# Fitting a minibinder to an IrrE N-terminal-like domain

How can a small helical protein cover a surface that is part greasy and part charged? This site, on an IrrE N-terminal-like domain-containing protein from Candidatus Saccharibacteria, mixes aliphatic and aromatic side chains with acids and bases. A binder must bury the nonpolar patches without stranding the charges beside them.

Target sequence: MSQANSSNQIKNQSPNSPFSNFLADLKSLYPNFRFQPGPRFLFRPPNTIFYEPSNPNDTNNSFQDFALQLLHELGHAVSGHRNFQLSIDRIKIETEAWHAAQTILENHPNLQTKYHLFFNQDFTEAHLDTYRRWLHQKTTCKKCGLTMFQDKNQTWYCPHCDLI

Starting binder, a 65-residue minibinder: MITEEEKKEIMKMSPEEVAEKMKKSKRFAFLVWQLVVAYYLSRPFSPSEKIEELLELLKEYINEQ

Computed backbone of the complex, before any changes:
């Protein structure tokens, strides 16, 4: 089992892959942030960015998708995103992260050229649509269809059916 | 349901006017909430400074309740 673990780690951490080279370039450009491998792409305030290492059994991950998702989490970091109060804040924060990711790439054209990176608006909108569907379900009163309100305790209520 | 006339009125109001009217009317606070939710569900291409301002006013209102 140690050989499989070594093979998996060597493949994910290869010093000559575009994955490791891009990660090294971002670490150099953003030395104040910590980049760590983890089970999913995630920003943990105030300064930690998690990325999915390559899985040798998964052939569907492209470098383009890895790079855009990593830039997205970096977008959270440079925007100073932290904990949020309202469910609407999630969509706002995710939208801001995608915009910041685009700005980061635009400000570093050498990264674009070296790695052939470009933003795919369909990719980013598909990610945002997941949060939009979730929010729509949360905000729609099952009794009357009107928009529900979220209070300071994150409790949803319908102003029509719950008589506020 | 918020009307187009109500949306236009809210979009033209200063943040001070919105905050004061929400304090006086829970129905108005609900209309502002509906406007902000609808904006974020609409797949906006770019951020709106006004909508973000309204969201911050809503947070202040909610915390005071």
């Amino acid at each position: 089992m140690s050989q499989a673990n070594s093979s998996n780690q060597i493949k994910n951490q290869s010093p000559n892959s575009p994955f490791s080279n891009f990660l090294a370039d971002l670490k150099s450009l953003y030395p104040n942030f910590r980049f760590q491998p983890g089970p999913r792409f995630l920003f943990r305030p105030p300064n930690t960015i998690f990325y999915e290492p390559s899985n040798p059994n998964d052939t569907n991950n492209s470098f383009q998708d890895f790079a855009l998702q990593l830039l997205h989490e970096l977008g959270h970091a440079v925007s100073g995103h932290r904990n949020f109060q309202l469910s609407i804040d999630r969509i706002k924060i995710e939208t801001e992260a995608w915009h910041a990711a685009q700005t980061i790439l635009e400000n570093h054209p050498n990264l674009q050229t070296k790695y052939h990176l470009f933003f795919n608006q369909d990719f980013t909108e598909a990610h945002l649509d997941t949060y939009r569907r979730w929010l729509h379900q949360k905000t729609t009163c099952k009794k009357c269809g009107l928009t529900m309100f979220q209070d300071k305790n994150q409790t949803w209520y319908c102003p029509h059916c719950d008589l506020i | 349901m918020i009307t187009e006339e109500e949306k236009k009125e809210i979009m033209k109001m200063s943040p001070e006017e919105v905050a004061e009217k929400m304090k006086k009317s829970k129905r108005f606070a609900f209309l502002v909430w509906q406007l902000v939710v609808a904006y974020y569900l609409s797949r906006p291409f770019s951020p709106s400074e006004k909508i973000e301002e309204l969201l911050e006013l809503l947070k202040e209102y909610i915390n005071e309740q």

Every structure and outcome here is computed, and none comes from a binding measurement. Each round alters the running best, initially the starting binder, and is compared with it. Changes are always to the binder, and residues numbered above 65 belong to the target.

## Where helices 3 and 4 meet the target

In helix 4, the binder's K59 lies against the target's L86 and forms a salt bridge with D89. Is predicted binding tighter or looser after K59R?

Neither, really, so the running best stays. Arginine keeps the salt bridge, though the L86 contact goes. Either positive side chain seems able to serve the target's aspartate.

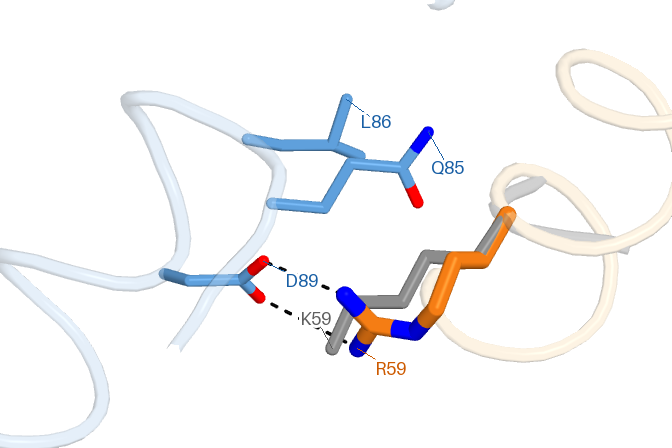
K59R beside the target's Q85, L86 and D89, with the old side chain gray, the new one orange and target residues blue, as in all the close-ups. Here and below, any dashes link polar atoms that lie close in one sampled model; only those that persist from model to model count as bonds in the text.

W33, in helix 3, nestles among the target's I88, F149, Q150 and W156 and hydrogen-bonds to the backbone of M148. Is W33R a good idea or a bad idea for binding?

A bad idea: predicted binding drops, and the change is discarded. The variant cannot be placed reliably on the target. Arginine can donate hydrogen bonds, but it probably makes a poor substitute for a broad ring in such nonpolar surroundings.

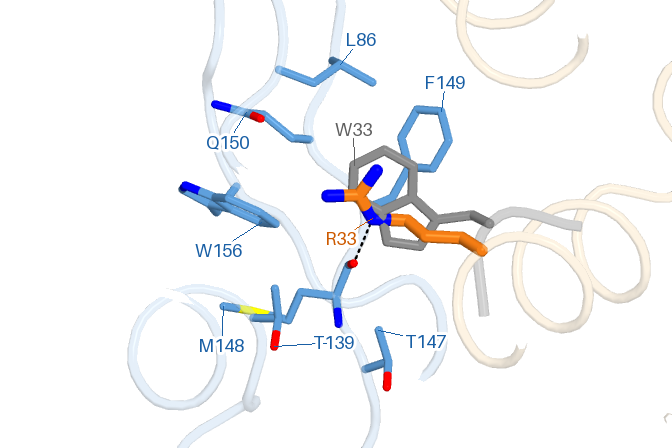
W33R with the target's T147, M148, F149, Q150 and W156 among the residues drawn.

In helix 4, L55 touches the target's I88 and K92, while I62 meets L86, F149, D151 and K152. Is complex formation favoured or disfavoured by L55W+I62R?

Strongly disfavoured, by prediction, and the pair is dropped. No dependable binding arrangement emerges. Tryptophan may crowd the interface, or arginine may sit badly beside L86, F149 and the positive K152, but the two effects cannot be separated.

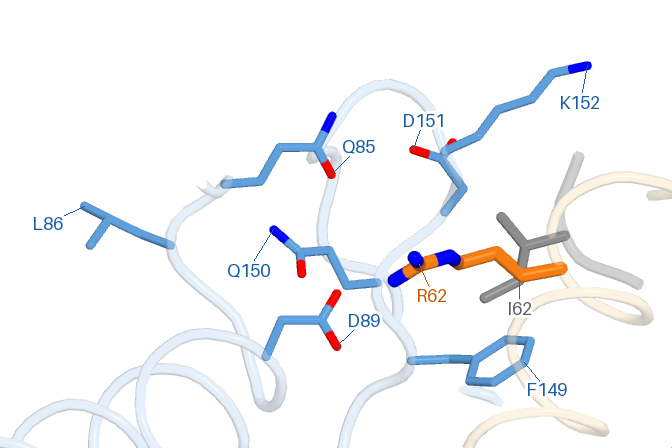
I62R near the target's L86, F149, D151 and K152.

V36, in helix 3, rests on the target's I88. R43, in the following loop, forms a salt bridge with D129 and lies against the like-charged R132. What does V36P+R43Y do to binding?

It impairs predicted binding and is not kept. Proline only grazes I88, and tyrosine brushes E125 and R132 with no salt bridge. The binder's W33 and Q34 also lose contact with I88 and T147, respectively. A helix distorted by proline, the missing charge pair, or both could be responsible.

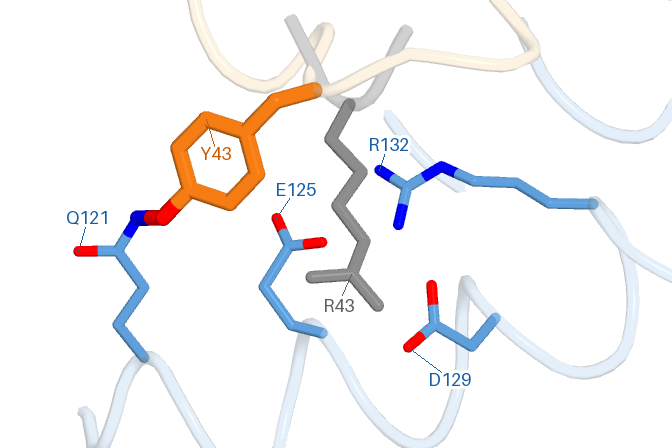
R43Y among the target's Q121, E125, D129 and R132.

F30, in helix 3, touches the target's T147 and P159, and V36 meets I88. How does F30W+V36W compare with the running best in affinity?

Its predicted affinity is a close match, so the running best stands. W30 adds L146, F149 and a hydrogen bond to the backbone of T147, while W36 still meets I88. However, the binder's V37 and Y40 both lose I88. There seems to be room for larger rings, with gains perhaps offset by losses.

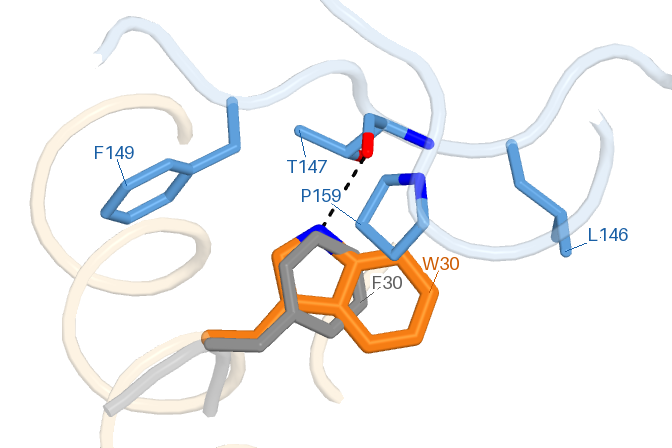
F30W with the target's L146, T147, F149 and P159.

The binder's W33 spans the target's I88, F149, Q150 and W156 and bonds to the backbone of M148. Tighter or looser binding after W33I?

Looser, in the prediction, and tryptophan stays. Isoleucine retains only F149 and cannot make the hydrogen bond. Since both arginine and isoleucine fall short, this position probably needs more than a donor or a greasy group alone. Tryptophan supplies a wide, flat surface and an NH together.

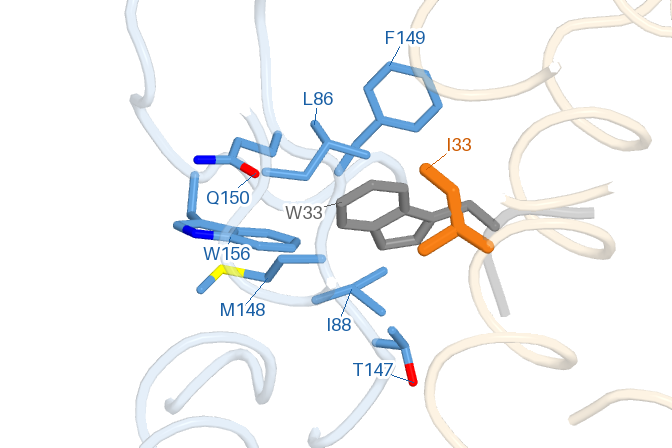
W33I with the target's I88, M148, F149, Q150 and W156 among the residues drawn.

In helix 4, L54 has no lasting contact with the target, and N63 hydrogen-bonds to its Q85. Is L54I+N63F a good idea or a bad idea?

A good idea: predicted affinity rises, and this becomes the running best. I54 stays clear of the target, while F63 lies against Q85, L86 and K152. The binder's Q65 gains a backbone hydrogen bond to K152, though some contacts elsewhere lapse. The ring may bury enough surface to outweigh the lost bond to Q85, but neither change is tested alone, so the credit belongs to the pair.

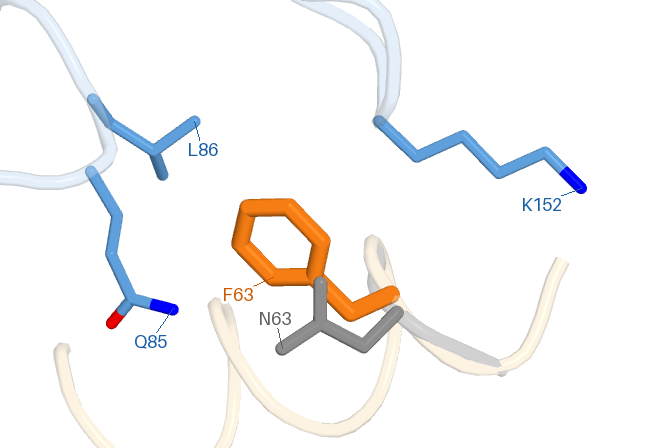
N63F beside the target's Q85, L86 and K152.

## Helix 3 and the loop beyond it

The binder's Y40, in helix 3, leans on the target's I88, I91 and K92. Is complex formation favoured or disfavoured by Y40L?

Neither; computed formation is about the same, and tyrosine stays. Leucine keeps I88 and I91 and trades K92 for L135. This patch appears to accept nonpolar bulk whether or not it is aromatic.

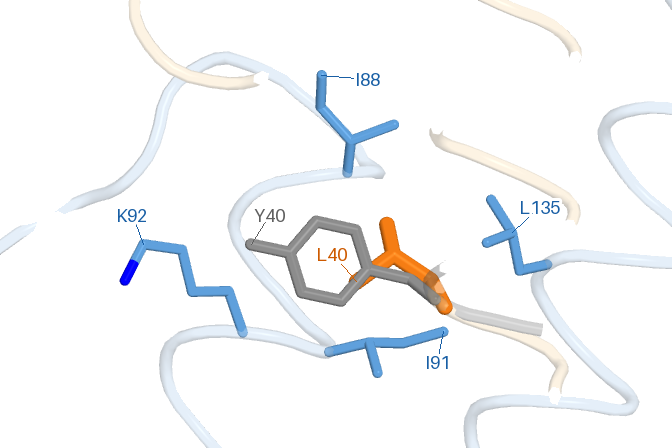
Y40L among the target's I88, I91, K92 and L135.

P47, in the binder's loop, touches the target's H99. What does P47I do to binding?

It leaves predicted binding essentially unchanged and is not adopted. Isoleucine meets T95 instead, apparently exchanging one modest contact for another.

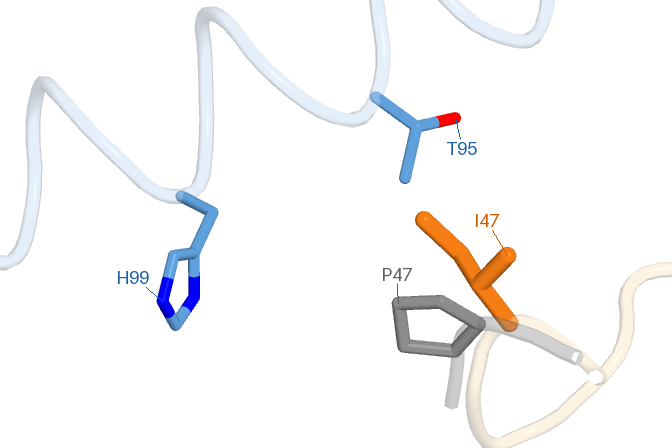
P47I near the target's T95 and H99.

With the binder's P47 still against the target's H99, how does P47L compare with the running best?

It comes out level in predicted affinity, so proline remains. Leucine reaches both T95 and H99 without benefit. These nonpolar side chains seem interchangeable here, suggesting that the position adds little.

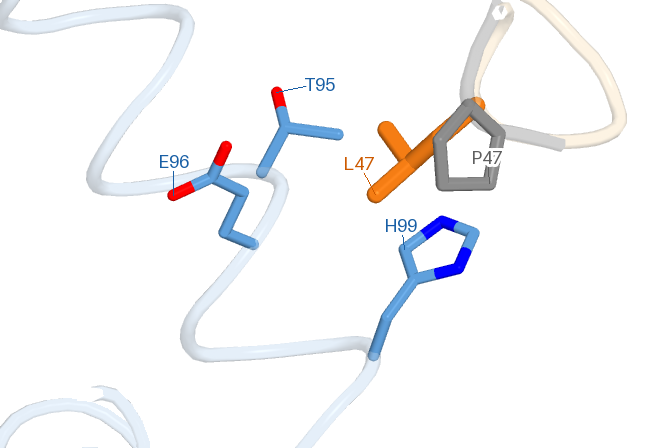
P47L near the target's T95, E96 and H99.

## Polar and nonpolar contacts along the helices

The binder's V36 rests on the target's I88, and K59 touches L86 and pairs with D89. Tighter or looser binding after V36I+K59E?

Far looser, as modelled, and the pair is discarded. The variant has no trustworthy placement on the target. Charge reversal is the likelier cause, since it replaces a salt bridge with an acid facing an acid, while position 36 accommodated tryptophan in an earlier pair. Still, this round isolates neither change.

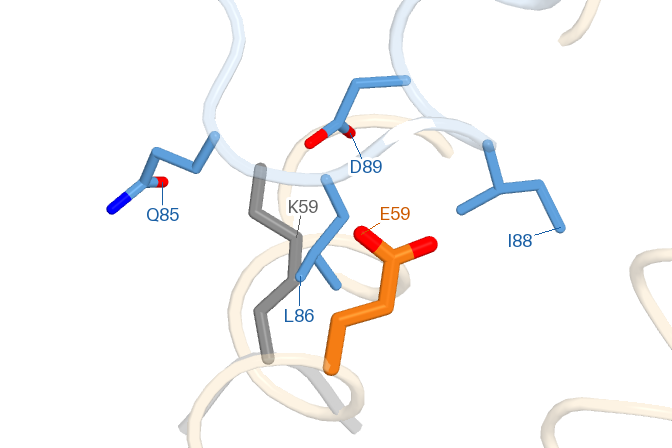
K59E, with the variant laid onto the earlier design's pose, near the target's Q85, L86, I88 and D89.

Q34, in the binder's helix 3, sits against the target's T147. Good idea or bad idea: Q34E?

Good idea; predicted affinity rises, and the change joins the running best. Glutamate keeps T147 and adds a hydrogen bond to H160. A carboxylate is a good acceptor for a histidine NH, although the new bond need not be what causes the gain.

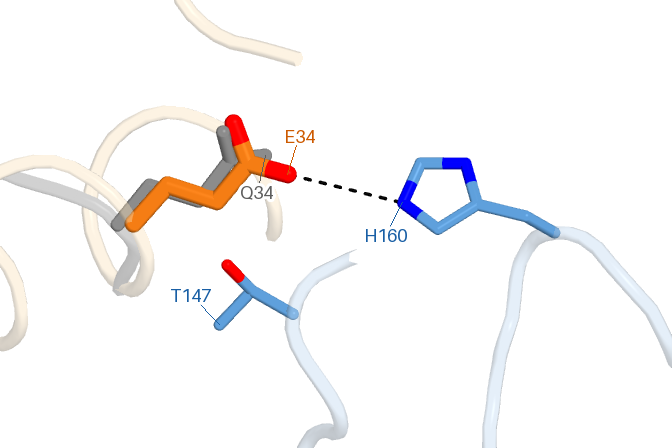
Q34E beside the target's T147 and H160.

The binder's K59 lies along the target's L86 and D89, forming a salt bridge with the latter. Is complex formation favoured or disfavoured by K59Y?

Disfavoured, the prediction says, so lysine stays. Tyrosine only skims Q85, L86 and D89. With arginine tolerated, tyrosine worse and the glutamate-containing pair far worse, a positive charge opposite D89 looks like the common requirement.

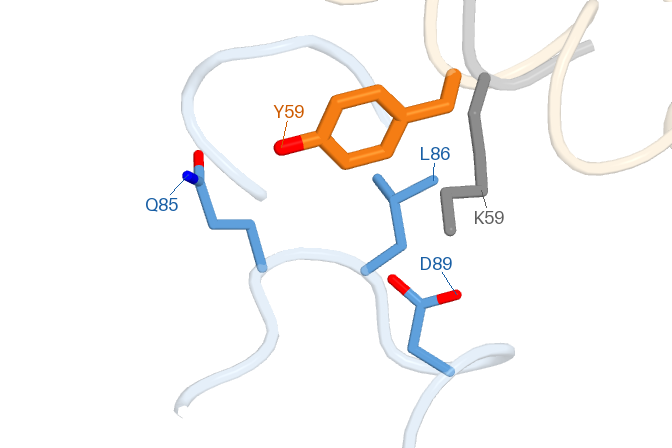
K59Y beside the target's Q85, L86 and D89.

The binder's E34 now touches the target's T147 and hydrogen-bonds to H160. What does E34S do to binding?

Predicted binding holds steady, and glutamate is retained. Serine hardly reaches T147 and makes no bond to H160, while the binder's S42, R43 and P44 gain contacts. Those may compensate, or the histidine bond may matter little. The contacts do not settle why glutamate improves on glutamine while serine matches glutamate.

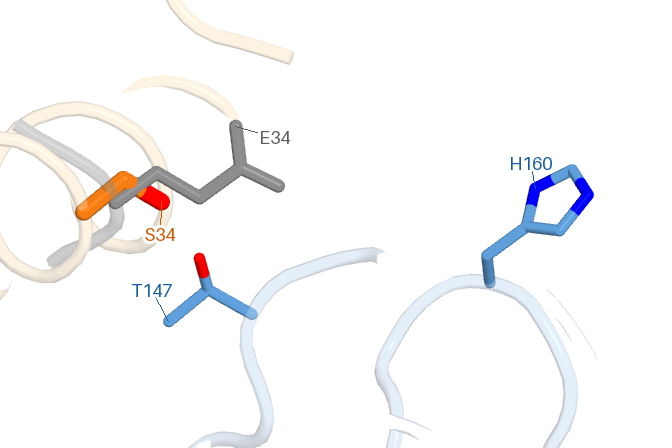
E34S beside the target's T147 and H160.

V37, in helix 3, touches the target's I88 and T139, and F63, in helix 4, covers Q85, L86 and K152. How does V37A+F63Y compare with the running best?

It falls short in predicted affinity and is set aside. Alanine loses T139 and scarcely reaches I88. Tyrosine keeps Q85 and L86 and hydrogen-bonds to Q85, but gives up K152. Either loss of packing could explain the drop, and the added bond does not rescue the pair.

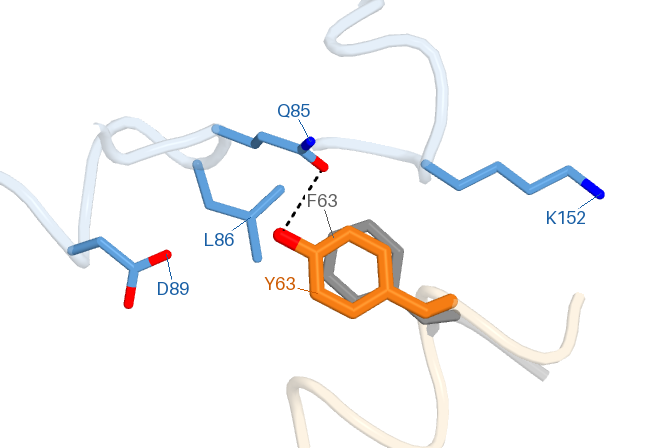
F63Y with the target's Q85, L86, D89 and K152.

## The connecting loop

S46, in the loop between the binder's helices 3 and 4, makes no persistent contact with the target. Tighter or looser binding after S46Q?

Tighter, by prediction, and it becomes the running best. Glutamine makes no steady contact either. Nearby, the binder's S42 gains a backbone hydrogen bond to the target's R132, and R43 and P44 settle against E125. Meanwhile E34 loses its bond to H160, V37 loses I88, and Y40 loses a backbone bond to R132. The loop may be shifting, but similar contacts appear in variants that bring no gain, so they do not explain this one.

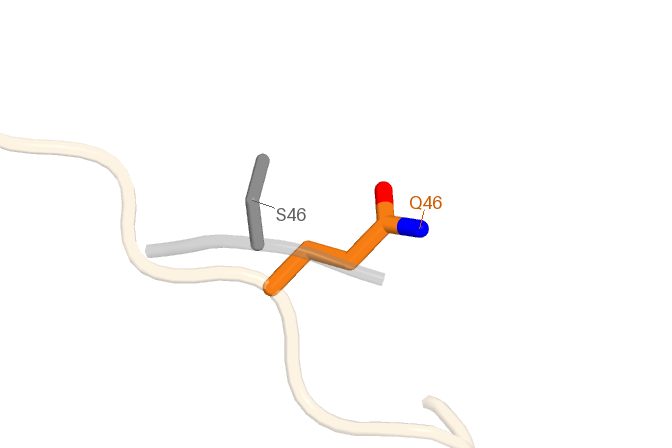
S46Q, with no target residue close enough to be drawn.

## What the target wants

The best design overall carries Q34E+S46Q+L54I+N63F. Its predicted binding is far better than the starting binder's, and its interface is modelled with confidence.

Final binder: MITEEEKKEIMKMSPEEVAEKMKKSKRFAFLVWELVVAYYLSRPFQPSEKIEEILELLKEYIFEQ

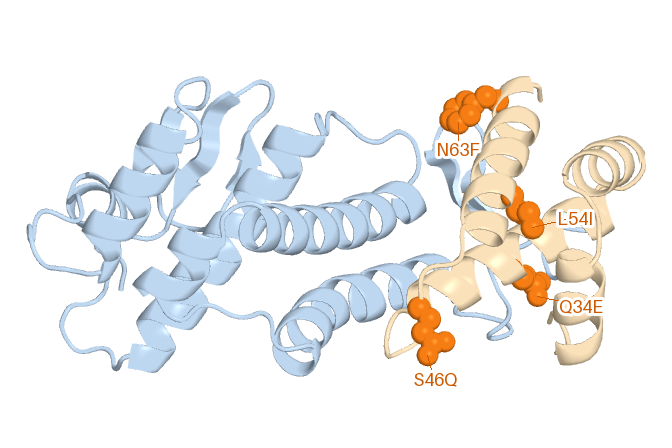
The whole final complex, with the target pale blue, the binder pale orange and the side chains that differ from the start as orange spheres.

The predictions most clearly favour tryptophan at binder position 33, against the target's F149, Q150, W156 and M148 backbone, and lysine or arginine at 59, facing D89. They also favour F63 over the target's Q85, L86 and K152, an advantage seen only together with I54.

Around these, the favoured design places nonpolar or aromatic side chains at 30, 36, 37, 40, 41, 55 and 62, and pairs R43 with the target's D129. The support is less direct here, since these positions mostly change in pairs and L41 is never varied. Position 40 accepts tyrosine or leucine, and 47 accepts proline, isoleucine or leucine. Glutamate or serine at 34 and glutamine at 46 are favoured for reasons the contacts leave open.

The predictions argue against arginine or isoleucine at 33 and against losing the positive charge at 59. They also disfavour L55W+I62R, V36P+R43Y and V37A+F63Y, which respectively put bulk and charge into nonpolar positions, combine a helix breaker with a lost salt bridge, and give up packing.